Student: The target is 5-formyltetrahydrofolate cyclo-ligase from Brevibacterium: MRPAAVVGYAALPGEPSLDAALRMLLRTQTPVLLPATRKGEPLQLGQVTGPLDDLPRGTWDIREPADPLPAPEALGQVPDADAAGDGETILVLVPGLSYDTRGIRLGNGGGFYDRTFGPQGQFADGPLERLRARLRFVGVCWDEERTDGLPRAAWDLTVRAVLTETGTHLVSSDT

The starting minibinder is: IEEEMKAYGVETVEELIAVRSRIAELQEEHRKLREERPEKGEFSGASDDEEVLRAYLRKEGLL

A model of the two together, with the target as the first chain:
Amino acid sequence: MRPAAVVGYAALPGEPSLDAALRMLLRTQTPVLLPATRKGEPLQLGQVTGPLDDLPRGTWDIREPADPLPAPEALGQVPDADAAGDGETILVLVPGLSYDTRGIRLGNGGGFYDRTFGPQGQFADGPLERLRARLRFVGVCWDEERTDGLPRAAWDLTVRAVLTETGTHLVSSDT
Amino acid sequence: IEEEMKAYGVETVEELIAVRSRIAELQEEHRKLREERPEKGEFSGASDDEEVLRAYLRKEGLL
Repeated sequence: MRPAAVVGYAALPGEPSLDAALRMLLRTQTPVLLPATRKGEPLQLGQVTGPLDDLPRGTWDIREPADPLPAPEALGQVPDADAAGDGETILVLVPGLSYDTRGIRLGNGGGFYDRTFGPQGQFADGPLERLRARLRFVGVCWDEERTDGLPRAAWDLTVRAVLTETGTHLVSSDT
Repeated sequence: IEEEMKAYGVETVEELIAVRSRIAELQEEHRKLREERPEKGEFSGASDDEEVLRAYLRKEGLL
């Protein structure tokens, strides 16, 4: 089994890098998408079709996809699960400065992921409900950046798990 | 302003200012921690992010 696609990110200085993970996904033929940002707008996404080091650089000298599209269009091109069974899940790896045990994210202040994926973001439209249901959000930060009691706004994107250099940390809830 | 108060579930402007201040403090604290961290752990050869993602995918039945 494998995800239908993975949305990663090109790490800023100080962020946990995903480069080896993204290369592993590409090598195993899992579609990889990366974000492109424009100030004040939701993320655009583009599929990576070549080596990560060949990608063009954006305004912050961050690798970006060559042909980004609005996120609903880009993710709408990801095939549904096929006869092989499982390609339903689209995994979204979300960078954050910190995550708490409820999956609340402390972002860097740009609001890009919230405007794209949050409960009032681009995927809140009724026609996009099925595509939204395929998305699984997983945060990424350093282990020392996990915390308790982050402030929460109703429009914030939340995650179901957090990956750090020490492993997987599931969002805490009573079953 | 009122929309933000609803989003954070606070009843006064004073409470909203406190939330904004707490967010700004946390952001600055974490940015400083990242400035002090050696870039990417600086390990030759192996990458921890590949192993972590593989472990996550395996645990979730996606590998």

Where do they meet?

Tutor: Binder helix 1 lies by target residues 152–155, helix 2 by L97, L106 and E145, the following loop by S17 and W142, and helix 3 by residues 18–25 and several hydrophobic strand residues. All structures and binding effects here come from calculation, not experiment.

Student: What do R37M in the binder's loop and R54M in helix 3 do?

Tutor: The candidate is predicted to bind more weakly, so the start remains the parent sequence. M37 still touches target W142 but cannot form arginine's salt bridges to E144 and E165. M54 removes a positive charge near target R27, without net benefit.

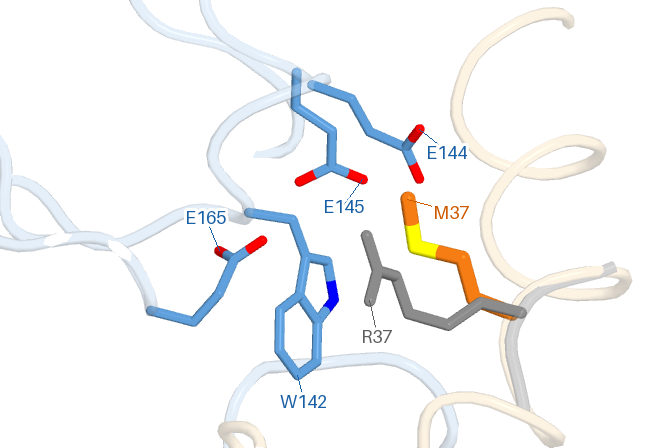
R37M by target W142, E144 and E165, with the old side chain gray, the new orange and the target blue. In every panel, a dashed line is a polar contact in that particular model; the discussion ignores those that don't recur across predictions.

Student: And D49E with Y56W, both in helix 3?

Tutor: Predicted affinity is lower. D49 hydrogen-bonds to the target backbone at D19, A20 and A21, bonds the longer glutamate loses. W56 keeps target L163 and T168 but loses L91 and V138. Both sites may be sensitive to size.

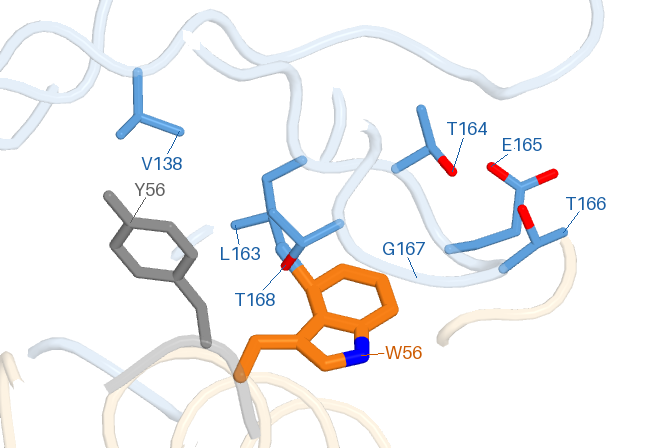
Y56W near target V138, L163 and T168.

Student: L26I in helix 2, with R37L?

Tutor: The score is about level, and the parent sequence stays. I26 trades target P151 for L150, while other binder residues pick up P151. L37 keeps W142 without the salt bridges, so those seem dispensable here.

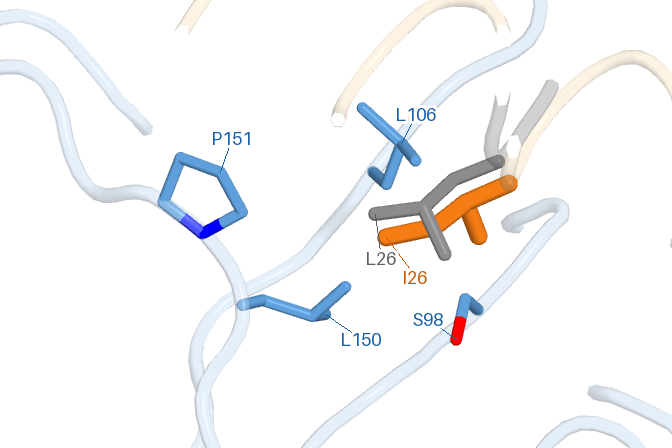
L26I beside target L106, L150 and P151.

Student: E3K in helix 1, S47K in the loop and L57D in helix 3?

Tutor: The modelled interaction gets much weaker, with no reliable placement of the binder. E3 and S47 only graze the target, whereas L57 rests against target P3. A charge in that nonpolar spot could be costly.

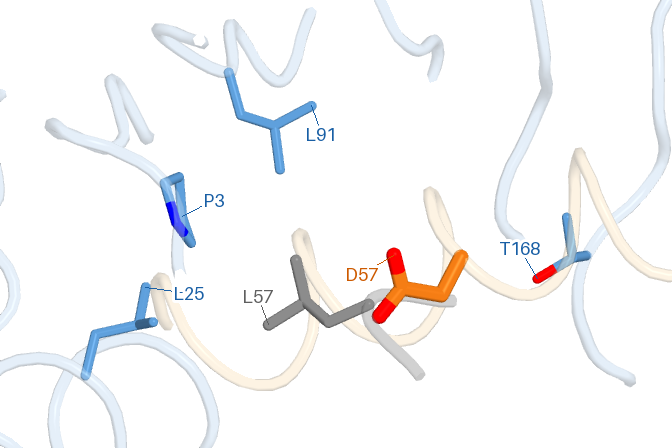
L57D laid onto the earlier pose, near target P3, L25 and L91.

Student: E3Y, plus L33Y and R34Y in helix 2?

Tutor: This scores below the parent sequence, and its pose is uncertain. E3 and L33 are peripheral, but R34 forms a salt bridge with target E145 and a hydrogen bond to the G96 backbone. Tyrosine lacks the charge for that bridge.

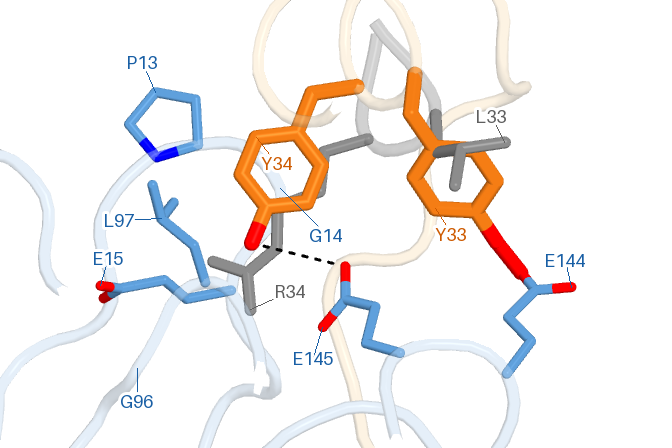
R34Y and L33Y near target G96, L97, E144 and E145.

Student: A7G in helix 1 and H30F in helix 2?

Tutor: The candidate is predicted to bind more tightly and becomes the parent sequence. F30 gives up histidine's hydrogen bond to the target L97 backbone but adds contacts with L106 and T147, plausibly suiting this partly hydrophobic patch. G7 loses alanine's packing yet keeps its backbone bond to target A154. Neither change is isolated.

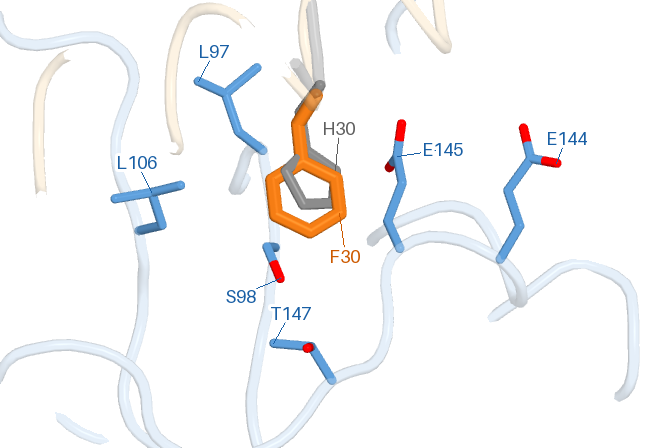
H30F among target L97, S98, L106 and T147.

Student: E42R in the loop, with D49K?

Tutor: Predicted affinity is far lower. Position 42 loses its faint contact with target W142, and K49 loses all of aspartate's backbone bonds. Backbone NH groups at the start of a target helix welcome a carboxylate, and lysine cannot accept their hydrogen bonds.

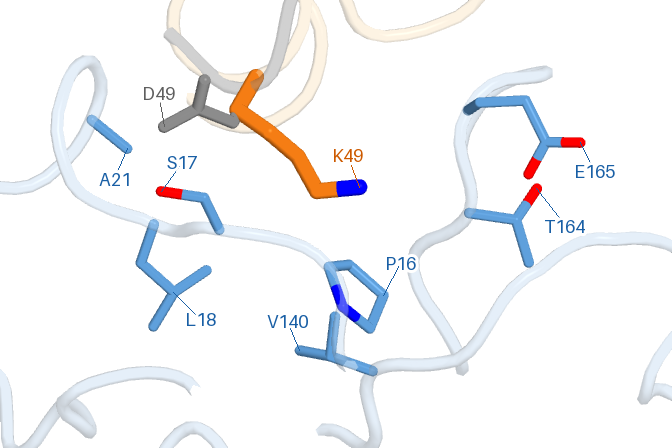
D49K near target S17, L18 and A21.

Student: E50F and Y56H, in helix 3?

Tutor: The pair is inferior by the score. F50 reaches target L25 but forfeits the salt bridge to target R27. The smaller, more polar H56 retains only T168, leaving the hydrophobic strand residues. Binder D49 also loses backbone bonds.

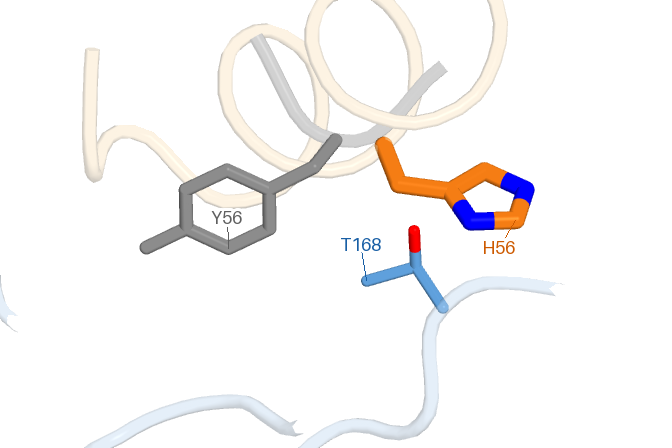
Y56H by target T168, with the old binder laid onto the new pose.

Student: G7S, with V19Y and L26F in helix 2?

Tutor: The modelled interaction gets weaker. Yet S7 adds target W155, Y19 settles against P151, and F26 adds L106 and L150. Binder R34 loses target W142, but the contacts offer no clear explanation.

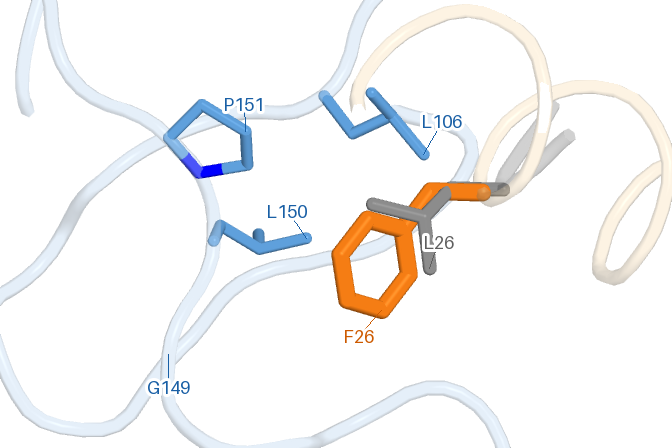
L26F beside target L106, L150 and P151.

Student: Q27R, F30Y and R34L, all in helix 2?

Tutor: They score below the parent sequence. R27 on the binder keeps its bond to target G107 and adds N108, while Y30 loses T147. L34 can bond to neither G96 nor E145, and binder R37 bridging to E145 instead apparently doesn't compensate.

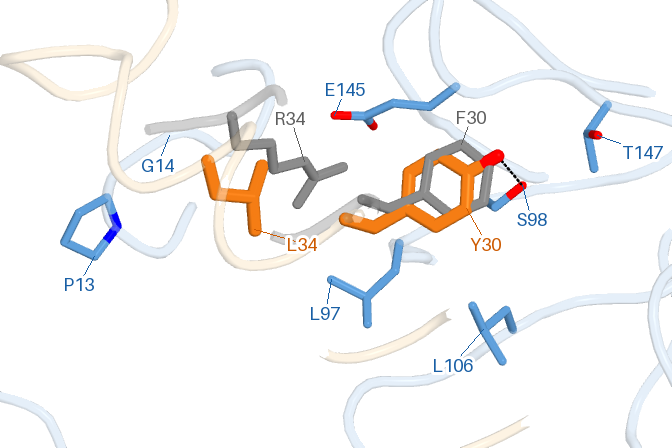
R34L and F30Y near target L97, E145 and T147.

Student: What about R34Y, S47K and R54M together?

Tutor: Binding is predicted to be much weaker, and no trustworthy pose emerges. S47 has no stable contact to lose, and R54 lies against target M24. Removing R34's polar bonds is a plausible cause, though unproven.

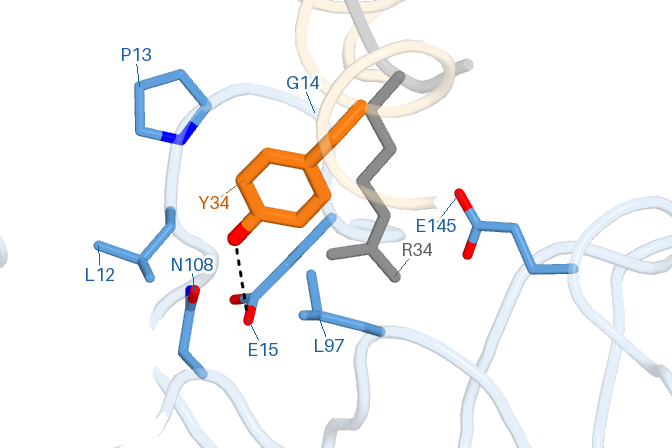
R34Y near target E15, L97 and E145.

Student: E50K and L57I in helix 3, with L62M in the tail?

Tutor: Predicted affinity is far lower, and the pose is too uncertain to read. In the parent sequence, L57 skims target P3 and L62 touches R2 and T89. Lysine at 50 could turn the attraction to target R27 into repulsion.

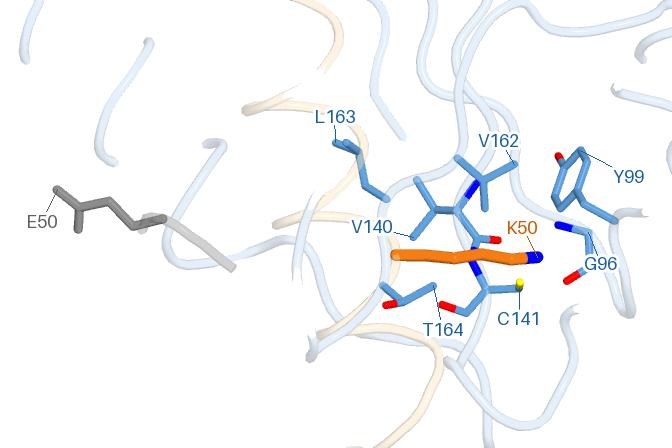
E50K laid onto the earlier pose, near target V140, C141 and L163.

Student: E42H and F43W, in the loop?

Tutor: The modelled interaction gets stronger, making this the parent sequence. H42, like the glutamate, only brushes target W142. W43 keeps phenylalanine's contacts with target P16, W142, T164 and E165, adds V140, and hydrogen-bonds to the S17 backbone. Its larger ring and NH donor probably explain the gain.

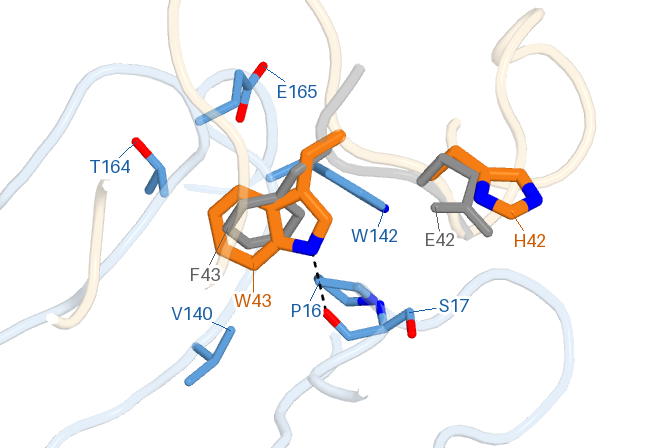
F43W and E42H by target P16, S17, V140 and W142.

Student: I23V and R31S, in helix 2?

Tutor: Predicted affinity is essentially unchanged, so neither is kept. V23 still meets target P151. S31 loses arginine's hydrogen bonds to target N108, suggesting that they contribute little.

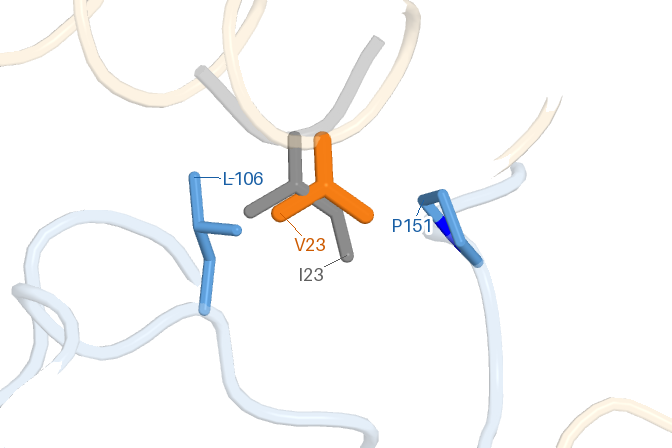
I23V near target L106 and P151.

Student: R20K and E35R in helix 2, with K59R in helix 3?

Tutor: This is superior by the score and becomes the parent sequence. Positions 20 and 35 have no lasting target contact before or after. Where lysine grazes target T168, the longer R59 lies against L170. That may help, but binder E60 loses its salt bridge to target R136, so the contacts explain the gain only partly.

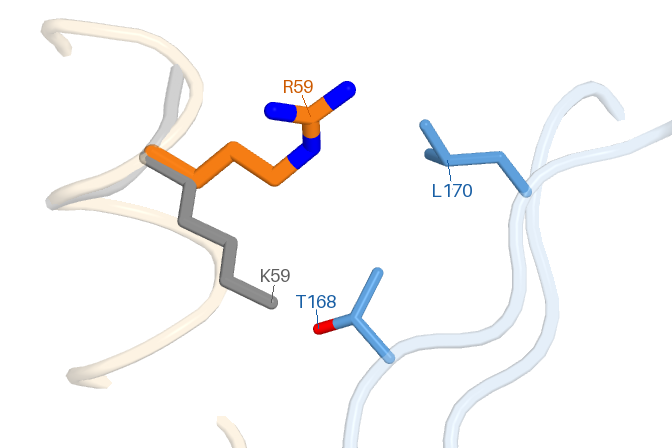
K59R beside target T168 and L170.

Student: R34Y and D49N, with G41Y in the loop?

Tutor: The candidate scores far below the parent sequence. Y34 hydrogen-bonds to target E145 but loses the salt bridge and the G96 bond. Y41 loses glycine's backbone bond to target S17, perhaps by restricting the loop. N49 still bonds to the target backbone, but without aspartate's charge.

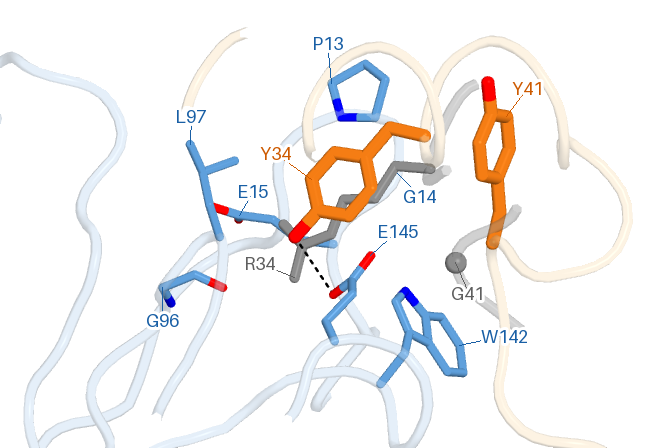
R34Y and G41Y near target G96, W142 and E145.

Student: Y56L and R59M?

Tutor: The modelled interaction gets much weaker. L56 touches target L91 and L93 but loses V138, L163 and T168, and M59 shifts from L170 to T168. Binder E50's salt bridge also disappears. Hydrophobicity alone seems unable to replace tyrosine's shape.

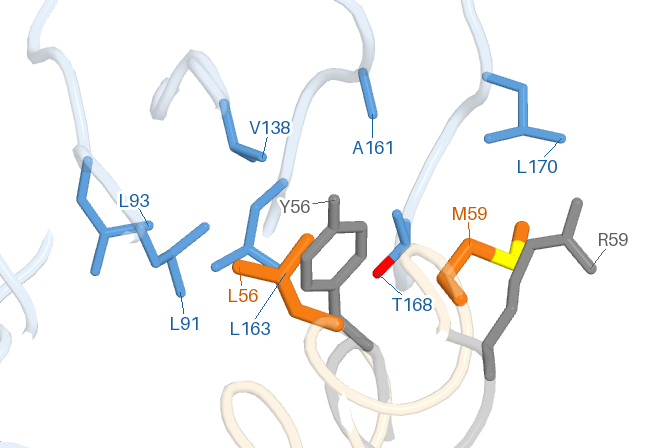
Y56L and R59M among target L91, L93, L163 and L170.

Student: L57W and R59L?

Tutor: The candidate is predicted to bind much more weakly. W57 loses leucine's light contacts with target P3 and L91, and L59 moves from L170 to V138. Binder D49 loses backbone bonds too, suggesting that helix 3 shifts.

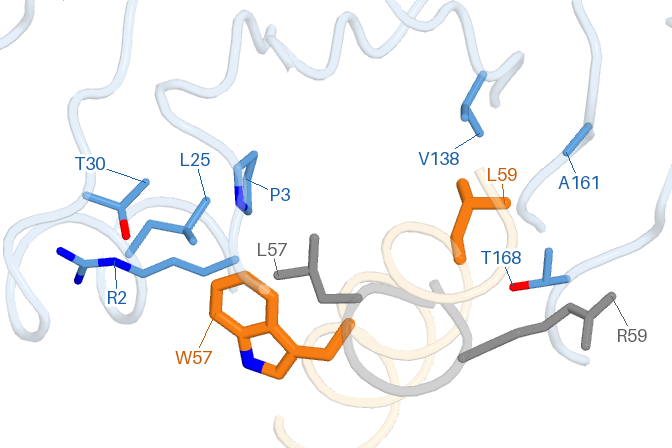
R59L and L57W near target P3, V138 and T168, with the old binder laid onto the new pose.

Student: Which design comes out best?

Tutor: The one carrying A7G, R20K, H30F, E35R, E42H, F43W and K59R, which scores far above the start and has a confidently modelled interface: IEEEMKGYGVETVEELIAVKSRIAELQEEFRKLRRERPEKGHWSGASDDEEVLRAYLRREGLL

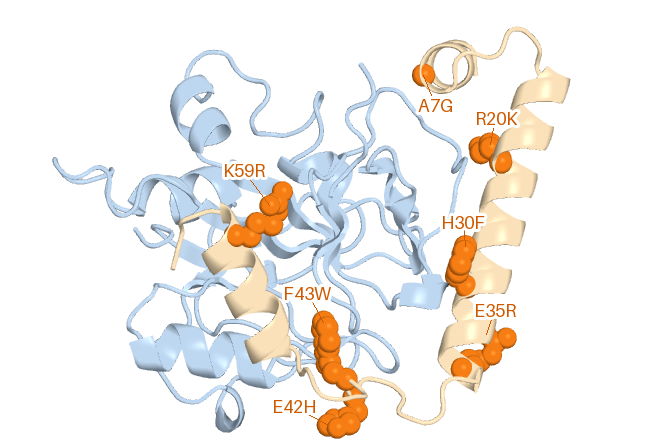
The final complex, with the target pale blue, the binder pale orange and the changed side chains as orange spheres.

Student: So what does this target want?

Tutor: With the caveat that substitutions come in groups, the predictions favor phenylalanine at binder position 30 against target L97 and L106, tryptophan at 43 by V140 and S17, and tyrosine at 56 across V138 and L163. They also favor R34 for target E145 and G96, D49 for the backbone at 19–21, E50 for target R27, and perhaps R59 by L170. Binder positions 23 and 31 look more tolerant. They disfavor removing the charge at 34, lengthening or neutralizing 49, placing a positive charge at 50, and crowding or charging 57.